# Shaping a nanobody against a DUF302 domain-containing protein

A binder that covers a charged side chain strips away its water and must offer something in return. That was the problem at this site on a DUF302 domain-containing protein from a Tissierellia bacterium, where lysines, an arginine and a glutamate lay beside nonpolar residues and exposed backbone.

Target sequence: MNIIYEKTTDKSVAQAIESVKAELKKREFGVLFELDMKAKLQEHDLELNGHAVIMDVCNPKQAQKVLNESLSVGYFLPCKIAVFSRDGKTTIGTLLPSELMEQMPGLDLKETAEAVEQVLRESVDAAANS

Starting nanobody: QVQLVESGGGLVQPGGSLRLSCAASGFTISAYDTYWVRQAPGKGPEWLSHMEGFSGSTKYTDSVKGRFTISRDNAKNTLYLQMNSLKPDDTAVYYCVAKSNWDEEEYYWGQGTQVTVSS

Folding the sequences together gives this model.
Amino acid sequence: MNIIYEKTTDKSVAQAIESVKAELKKREFGVLFELDMKAKLQEHDLELNGHAVIMDVCNPKQAQKVLNESLSVGYFLPCKIAVFSRDGKTTIGTLLPSELMEQMPGLDLKETAEAVEQVLRESVDAAANS
Amino acid sequence: QVQLVESGGGLVQPGGSLRLSCAASGFTISAYDTYWVRQAPGKGPEWLSHMEGFSGSTKYTDSVKGRFTISRDNAKNTLYLQMNSLKPDDTAVYYCVAKSNWDEEEYYWGQGTQVTVSS
Repeated sequence: MNIIYEKTTDKSVAQAIESVKAELKKREFGVLFELDMKAKLQEHDLELNGHAVIMDVCNPKQAQKVLNESLSVGYFLPCKIAVFSRDGKTTIGTLLPSELMEQMPGLDLKETAEAVEQVLRESVDAAANS
Repeated sequence: QVQLVESGGGLVQPGGSLRLSCAASGFTISAYDTYWVRQAPGKGPEWLSHMEGFSGSTKYTDSVKGRFTISRDNAKNTLYLQMNSLKPDDTAVYYCVAKSNWDEEEYYWGQGTQVTVSS
């Protein structure tokens, strides 16, 4: 069982991020928060070998729907798409929500999780292949 | 470039049927709230039917409930309106509309397709 979906790309980290944002917008998802982990560690005099940018991504109507059913879904939300780079290799990836939702018995969110998962897969694929 | 293009309008006799199509490009139709809206000459717009993004849940105004059916084909990125038991009062320009939930002022409209119900 693989809970990670990722693709490599020839794009720079900056180009990959812009592509991810554009592909998400086509699918009514947006970025709520962007964390540049290299920059963040440097603020604390710590170095990251490579680069990691983590984006919290969301469809607000789907978030409203699932949180209104159970606030505990907030332990999994928002979904993430990350862009990693090391040794000249850029990777775009995400964690698949359908596998995570199986850990929350009693919640009937399978259809929503699968729909969101398809958006995440499609956005990663399109962003990597441009 | 976000675009909606309606087709399938025409002249039809009372009691007849038409199927309207709305081809979407630049965005994923199944992710957006979508609507069919009509405007008859000299009248304001009438919002006929709604399909909710992702879930596909549908709602209809009373004037068309039971006669019109909204549907979509996600593989073709296309929204449909099946119109049955057409009446002269259904004569109008029909528009496909998609609404973003990120910006409540962001609506995308097609160009419209004319439906004329007449003997």

Residues are numbered sequentially along each chain, not by an antibody scheme. All structures and effects on binding here are a prediction model's plausible guesses, and none was measured. Each mutant was made from, and compared with, the best design so far, called the working design.

## F54R

Binder Phe54, in CDR2, rested against target Phe29, Asn59, Gln62 and Val119. The model predicted greatly impaired binding for F54R. It could not place the mutant reliably, perhaps because a flexible cation suited this partly nonpolar patch less well than a ring.

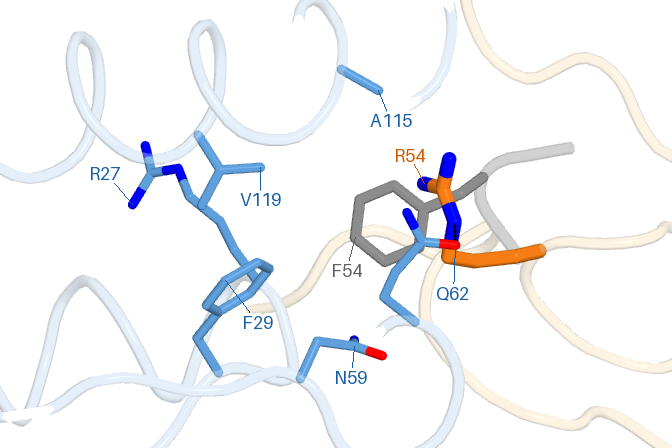
F54R near target Phe29, Asn59, Gln62 and Val119, with the old side chain gray, the new one orange and target residues blue. Dashes in these pictures mark polar contacts in a single prediction; a bond that most other predictions lack is treated as absent in the text.

## N101G

In CDR3, binder Asn101 lay against target Lys61, and its backbone hydrogen-bonded to target Glu28. Swapped into the working design, N101G weakened predicted binding. The docking became uncertain. Glycine retains the backbone groups, so lost packing or a floppier loop may have been responsible.

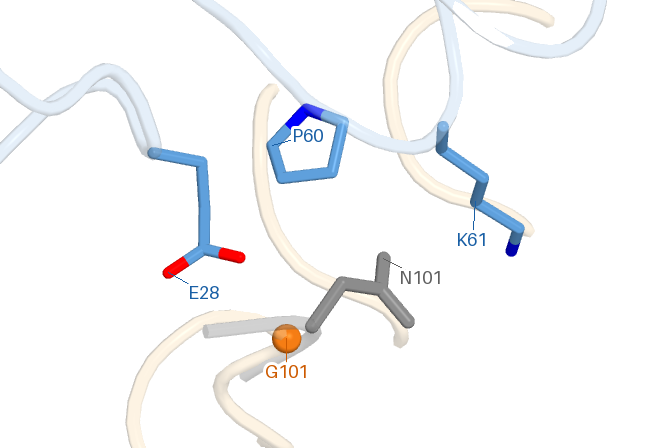
N101G near target Glu28, Pro60 and Lys61.

## F27D

Binder Phe27, in CDR1, leaned on target Lys26. For F27D, computed binding was sharply down. No dependable complex emerged. Although aspartate could in principle pair with lysine, the ring may have been needed to support the shape of CDR1.

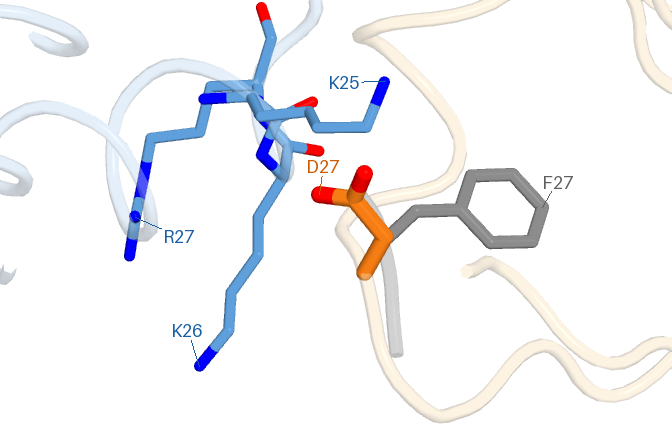
F27D laid onto the earlier design's pose, near target Lys25, Lys26 and Arg27.

## W102S

Binder Trp102, in CDR3, spread across target Glu28, Phe29, Gly30, Leu32, Cys58 and Pro60, and hydrogen-bonded to the Glu28 backbone. The prediction for W102S was severely impaired binding. The mutant had no convincing placement, probably because serine was far too small to cover this largely nonpolar surface.

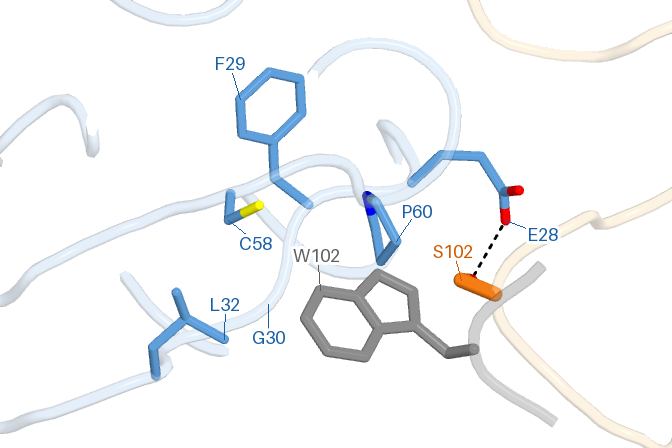
W102S near target Phe29, Gly30, Leu32 and Pro60.

## F54N

This replacement again removed the binder ring beside target Phe29 and Val119. In the working design, F54N lowered expected binding, and the model could not settle on an arrangement. Asparagine is uncharged, which suggested that losing the ring was costly in itself.

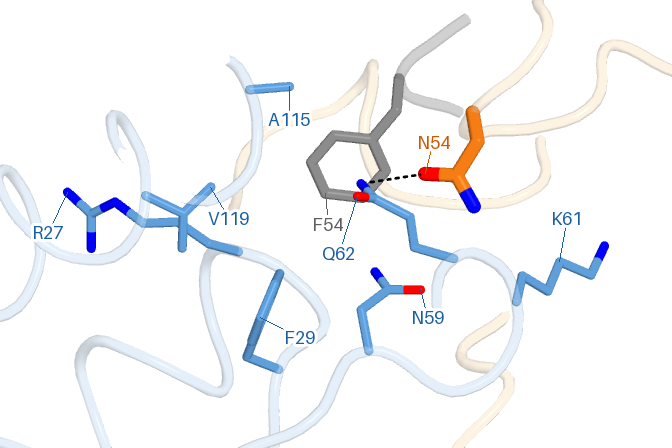
F54N near target Phe29, Asn59, Gln62 and Val119.

## D33L+S100W

Binder Asp33, in CDR1, formed a salt bridge with target Lys61, while binder Ser100, in CDR3, hydrogen-bonded to target Glu28. With D33L+S100W, modelled binding fell steeply. No trustworthy structure resulted. Each replacement put a largely nonpolar group beside a charge, but this mutant could not separate their effects.

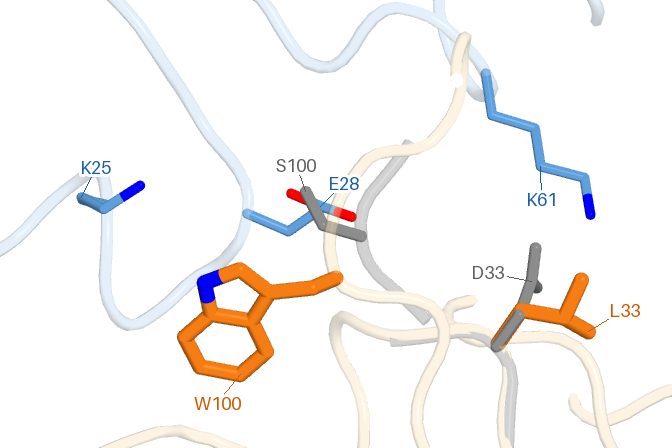
D33L+S100W laid onto the earlier design's pose, near target Lys25, Glu28 and Lys61.

## F54Y

Here the binder's Phe54 ring, set against target Phe29, Asn59, Gln62 and Val119, acquired a hydroxyl. The model predicted improved binding for F54Y, which became the working design.

Tyr54 still touched Phe29, Gln62 and Val119 and added a hydrogen bond to the backbone of target Arg27, although binder Thr28 lost its contact with that arginine. Unlike arginine or asparagine, tyrosine apparently preserved aromatic packing while delivering a donor to the end of a target helix.

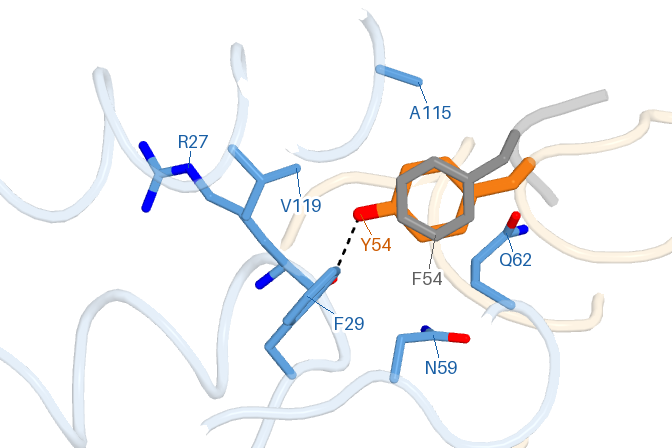
F54Y near target Arg27, Phe29, Gln62 and Val119.

## T28N+Y108H

Binder Thr28, in CDR1, shared a backbone-to-backbone hydrogen bond with target Lys26, and binder Tyr108, in CDR3, only grazed target Lys25. Introducing T28N+Y108H left predicted binding about the same, and the pair was not kept.

Asn28 retained the bond, which needed no particular side chain. His108 made no lasting contact, and binder Tyr54 slipped off target Phe29, seemingly at little net cost.

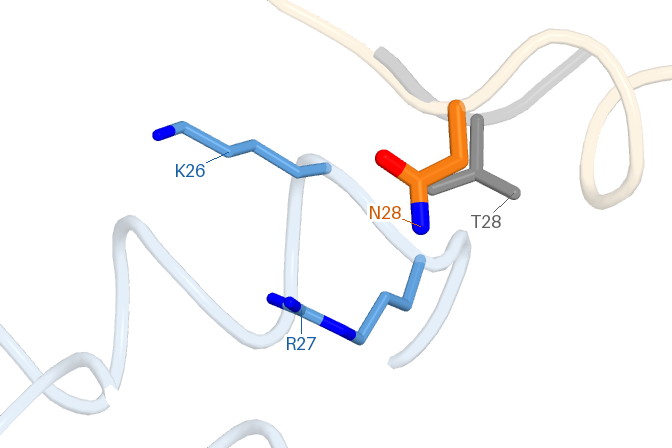
T28N near target Lys26 and Arg27.

## S100W

Binder Ser100, the hydrogen-bond partner of target Glu28, was now replaced alone. Computed binding for S100W was far down, with no reliable docking. The indole probably crowded a space suited to a small hydroxyl. This replacement could have explained the earlier D33L+S100W result, leaving the effect of D33L unknown.

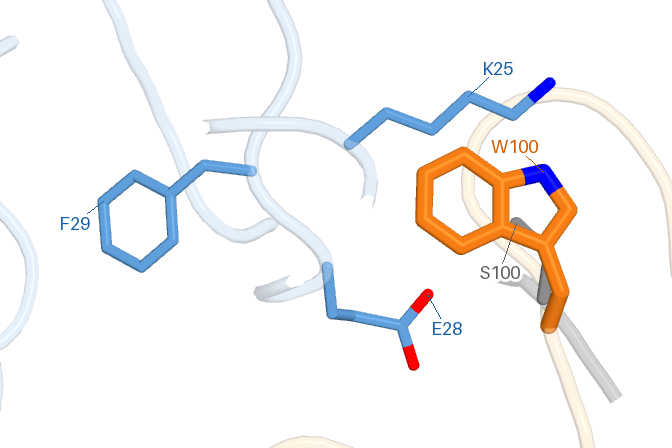
S100W near target Lys25, Glu28 and Phe29.

## T28I+Y32W

In CDR1, binder Thr28 held target Lys26 through the backbone, while binder Tyr32 hydrogen-bonded to the target's Lys25 backbone and lay against its Glu28. The prediction for T28I+Y32W was improved binding, and both replacements entered the working design.

Ile28 kept the backbone bond and also nestled against Lys26. Trp32 hydrogen-bonded to the backbones of Lys25 and Lys26 and packed against Lys25 and Glu28. Lysine's long hydrocarbon stem can accommodate such nonpolar neighbours, which may explain the gain, though neither replacement was tested alone.

Elsewhere, binder Asn101 left target Lys61 and gained a further hydrogen bond to Glu28, and binder Asp103 formed a salt bridge with Lys25. Binder Tyr54 lost contact with target Phe29 and Val119.

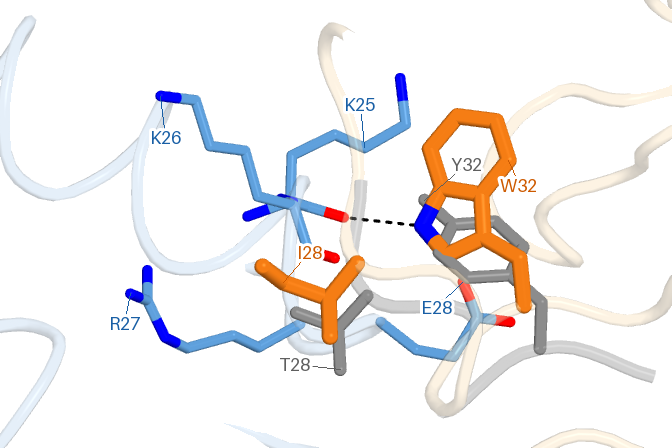
T28I+Y32W near target Lys25, Lys26, Arg27 and Glu28.

## W102R

Binder Trp102 now covered target Lys25, Glu28, Phe29, Gly30, Leu32 and Pro60, still bonding to the Glu28 backbone. Placed in the working design, W102R greatly impaired predicted binding. The complex was left undetermined. Arginine is long and can donate hydrogen bonds, so this result and that of serine pointed to a need for a broad nonpolar face.

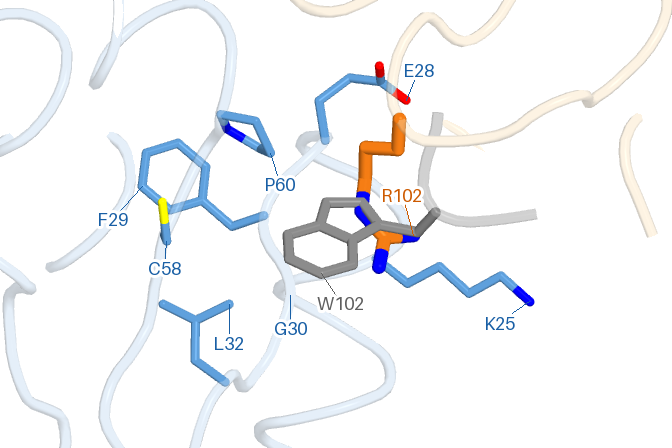
W102R near target Glu28, Phe29, Leu32 and Pro60.

## G26E+F27D

Binder Gly26 and Phe27, both in CDR1, only brushed target Lys26 at this stage. With G26E+F27D, expected binding dropped sharply.

Glu26 packed and formed a salt bridge with Lys26, Asp27 scarcely reached it, and binder Tyr54 gained contact with target Lys61 and Gln62. However, the hydrogen bonds from binder Ile28 and Tyr54 to the target backbone disappeared. A distorted CDR1 would fit the earlier F27D result, but the separate effect of G26E remained unknown.

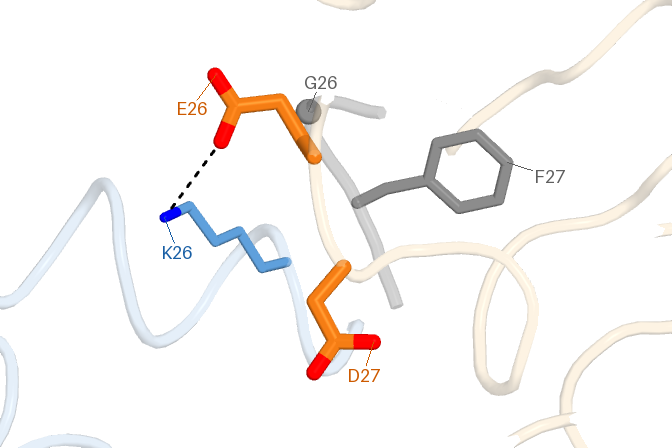
G26E+F27D near target Lys26.

## I28V

Binder Ile28 met target Lys26 through both packing and a backbone bond. The model predicted essentially unaltered binding for I28V, so isoleucine stayed. Valine preserved these interactions and also touched target Arg27, suggesting that either branched nonpolar side chain sufficed.

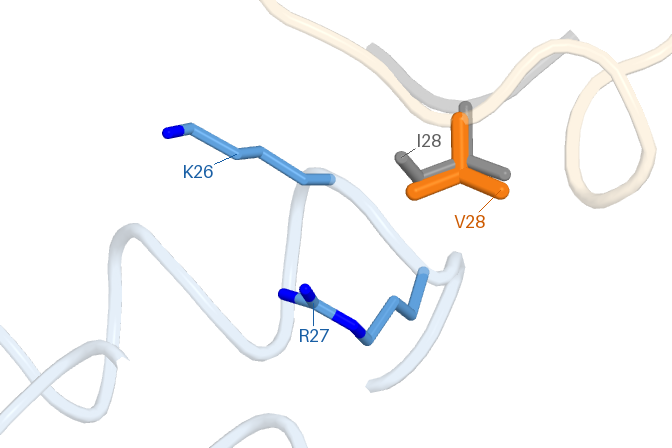
I28V near target Lys26 and Arg27.

## I28T+W32F

Binder Ile28 lay against target Lys26, while binder Trp32 hydrogen-bonded to the Lys25 and Lys26 backbones and packed against Lys25 and Glu28. Swapping in I28T+W32F impaired modelled binding.

Thr28 kept only its backbone bond. Phe32, lacking a side-chain donor, merely rested on Glu28, and binder Asn101 lost its extra bond to that glutamate. A new salt bridge from binder Glu52 to target Lys65, and Tyr54 packing on target Phe29 and Gln62, apparently did not compensate. Either replacement could have contributed.

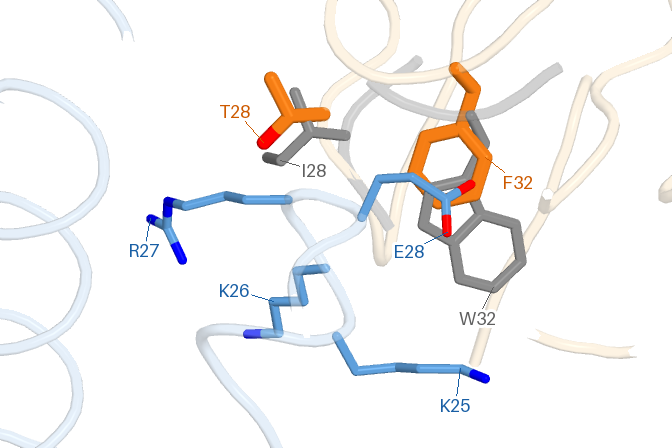
I28T+W32F near target Lys25, Lys26, Arg27 and Glu28.

## S100E

Binder Ser100 was still hydrogen-bonded to target Glu28. For S100E, predicted binding was far down, and the model found no secure placement. Neighbouring carboxylates would repel, and glutamate, like tryptophan, may simply have been too large.

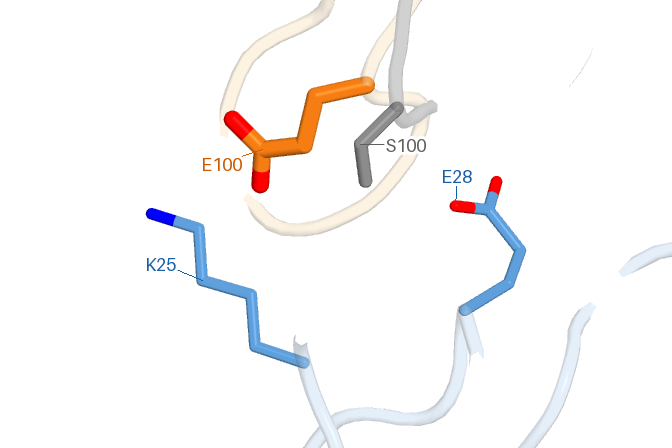
S100E near target Lys25 and Glu28.

## I28T+D103E

Binder Ile28 packed against and backbone-bonded to target Lys26, and binder Asp103, in CDR3, paired with target Lys25. The prediction for I28T+D103E was impaired binding.

Thr28 kept its backbone bond and traded packing for another hydrogen bond to the Lys26 backbone. Glu103 retained the salt bridge and added packing on Lys25. These contacts did not clearly explain the decline. Both mutants that restored threonine fared worse, but each carried another replacement.

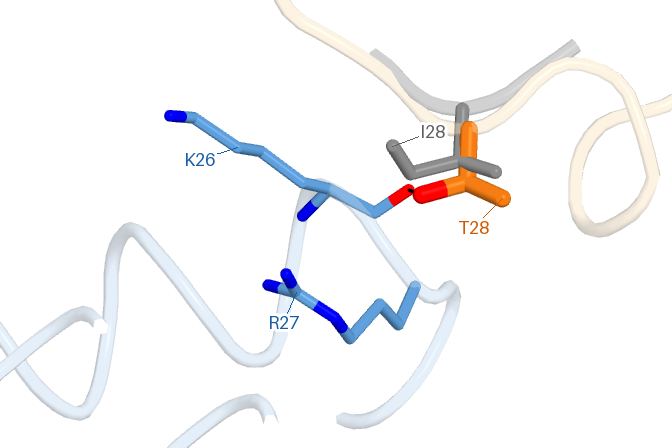
I28T near target Lys26 and Arg27.

## The final design

The best design overall carried T28I+Y32W+F54Y. It was predicted to bind far better than the starting nanobody, with a confidently modelled interface.

Final nanobody: QVQLVESGGGLVQPGGSLRLSCAASGFIISAWDTYWVRQAPGKGPEWLSHMEGYSGSTKYTDSVKGRFTISRDNAKNTLYLQMNSLKPDDTAVYYCVAKSNWDEEEYYWGQGTQVTVSS

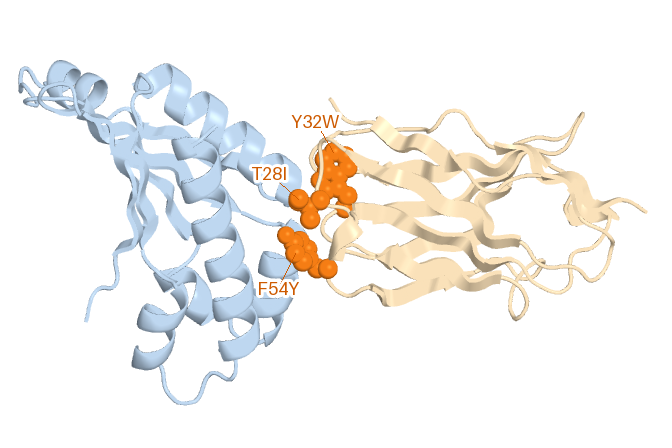
The whole final complex, with the target pale blue, the binder pale orange and side chains that differ from the start as orange spheres.

## What this target wants from a binder

The predictions favor aromatic side chains that combine packing with hydrogen bonds to the target backbone from Lys25 to Glu28. In the binder, that means tryptophan at 102 over target Phe29, Gly30, Leu32 and Pro60, and tyrosine at 54 reaching target Arg27. They also favor tryptophan at 32 together with isoleucine or valine at 28, beside target Lys25 and Lys26.

Around target Glu28, the predictions favor the binder's small Ser100 and polar Asn101. Binder Asp33 and Glu52 paired with target Lys61, and Asp103 with target Lys25, although their individual importance was not established.

The predictions argue against losing the ring at binder position 54 or 102, placing bulk or negative charge at 100, or using glycine at 101 or aspartate at 27. They also caution against chasing a new salt bridge at the expense of hydrogen bonds to the target backbone.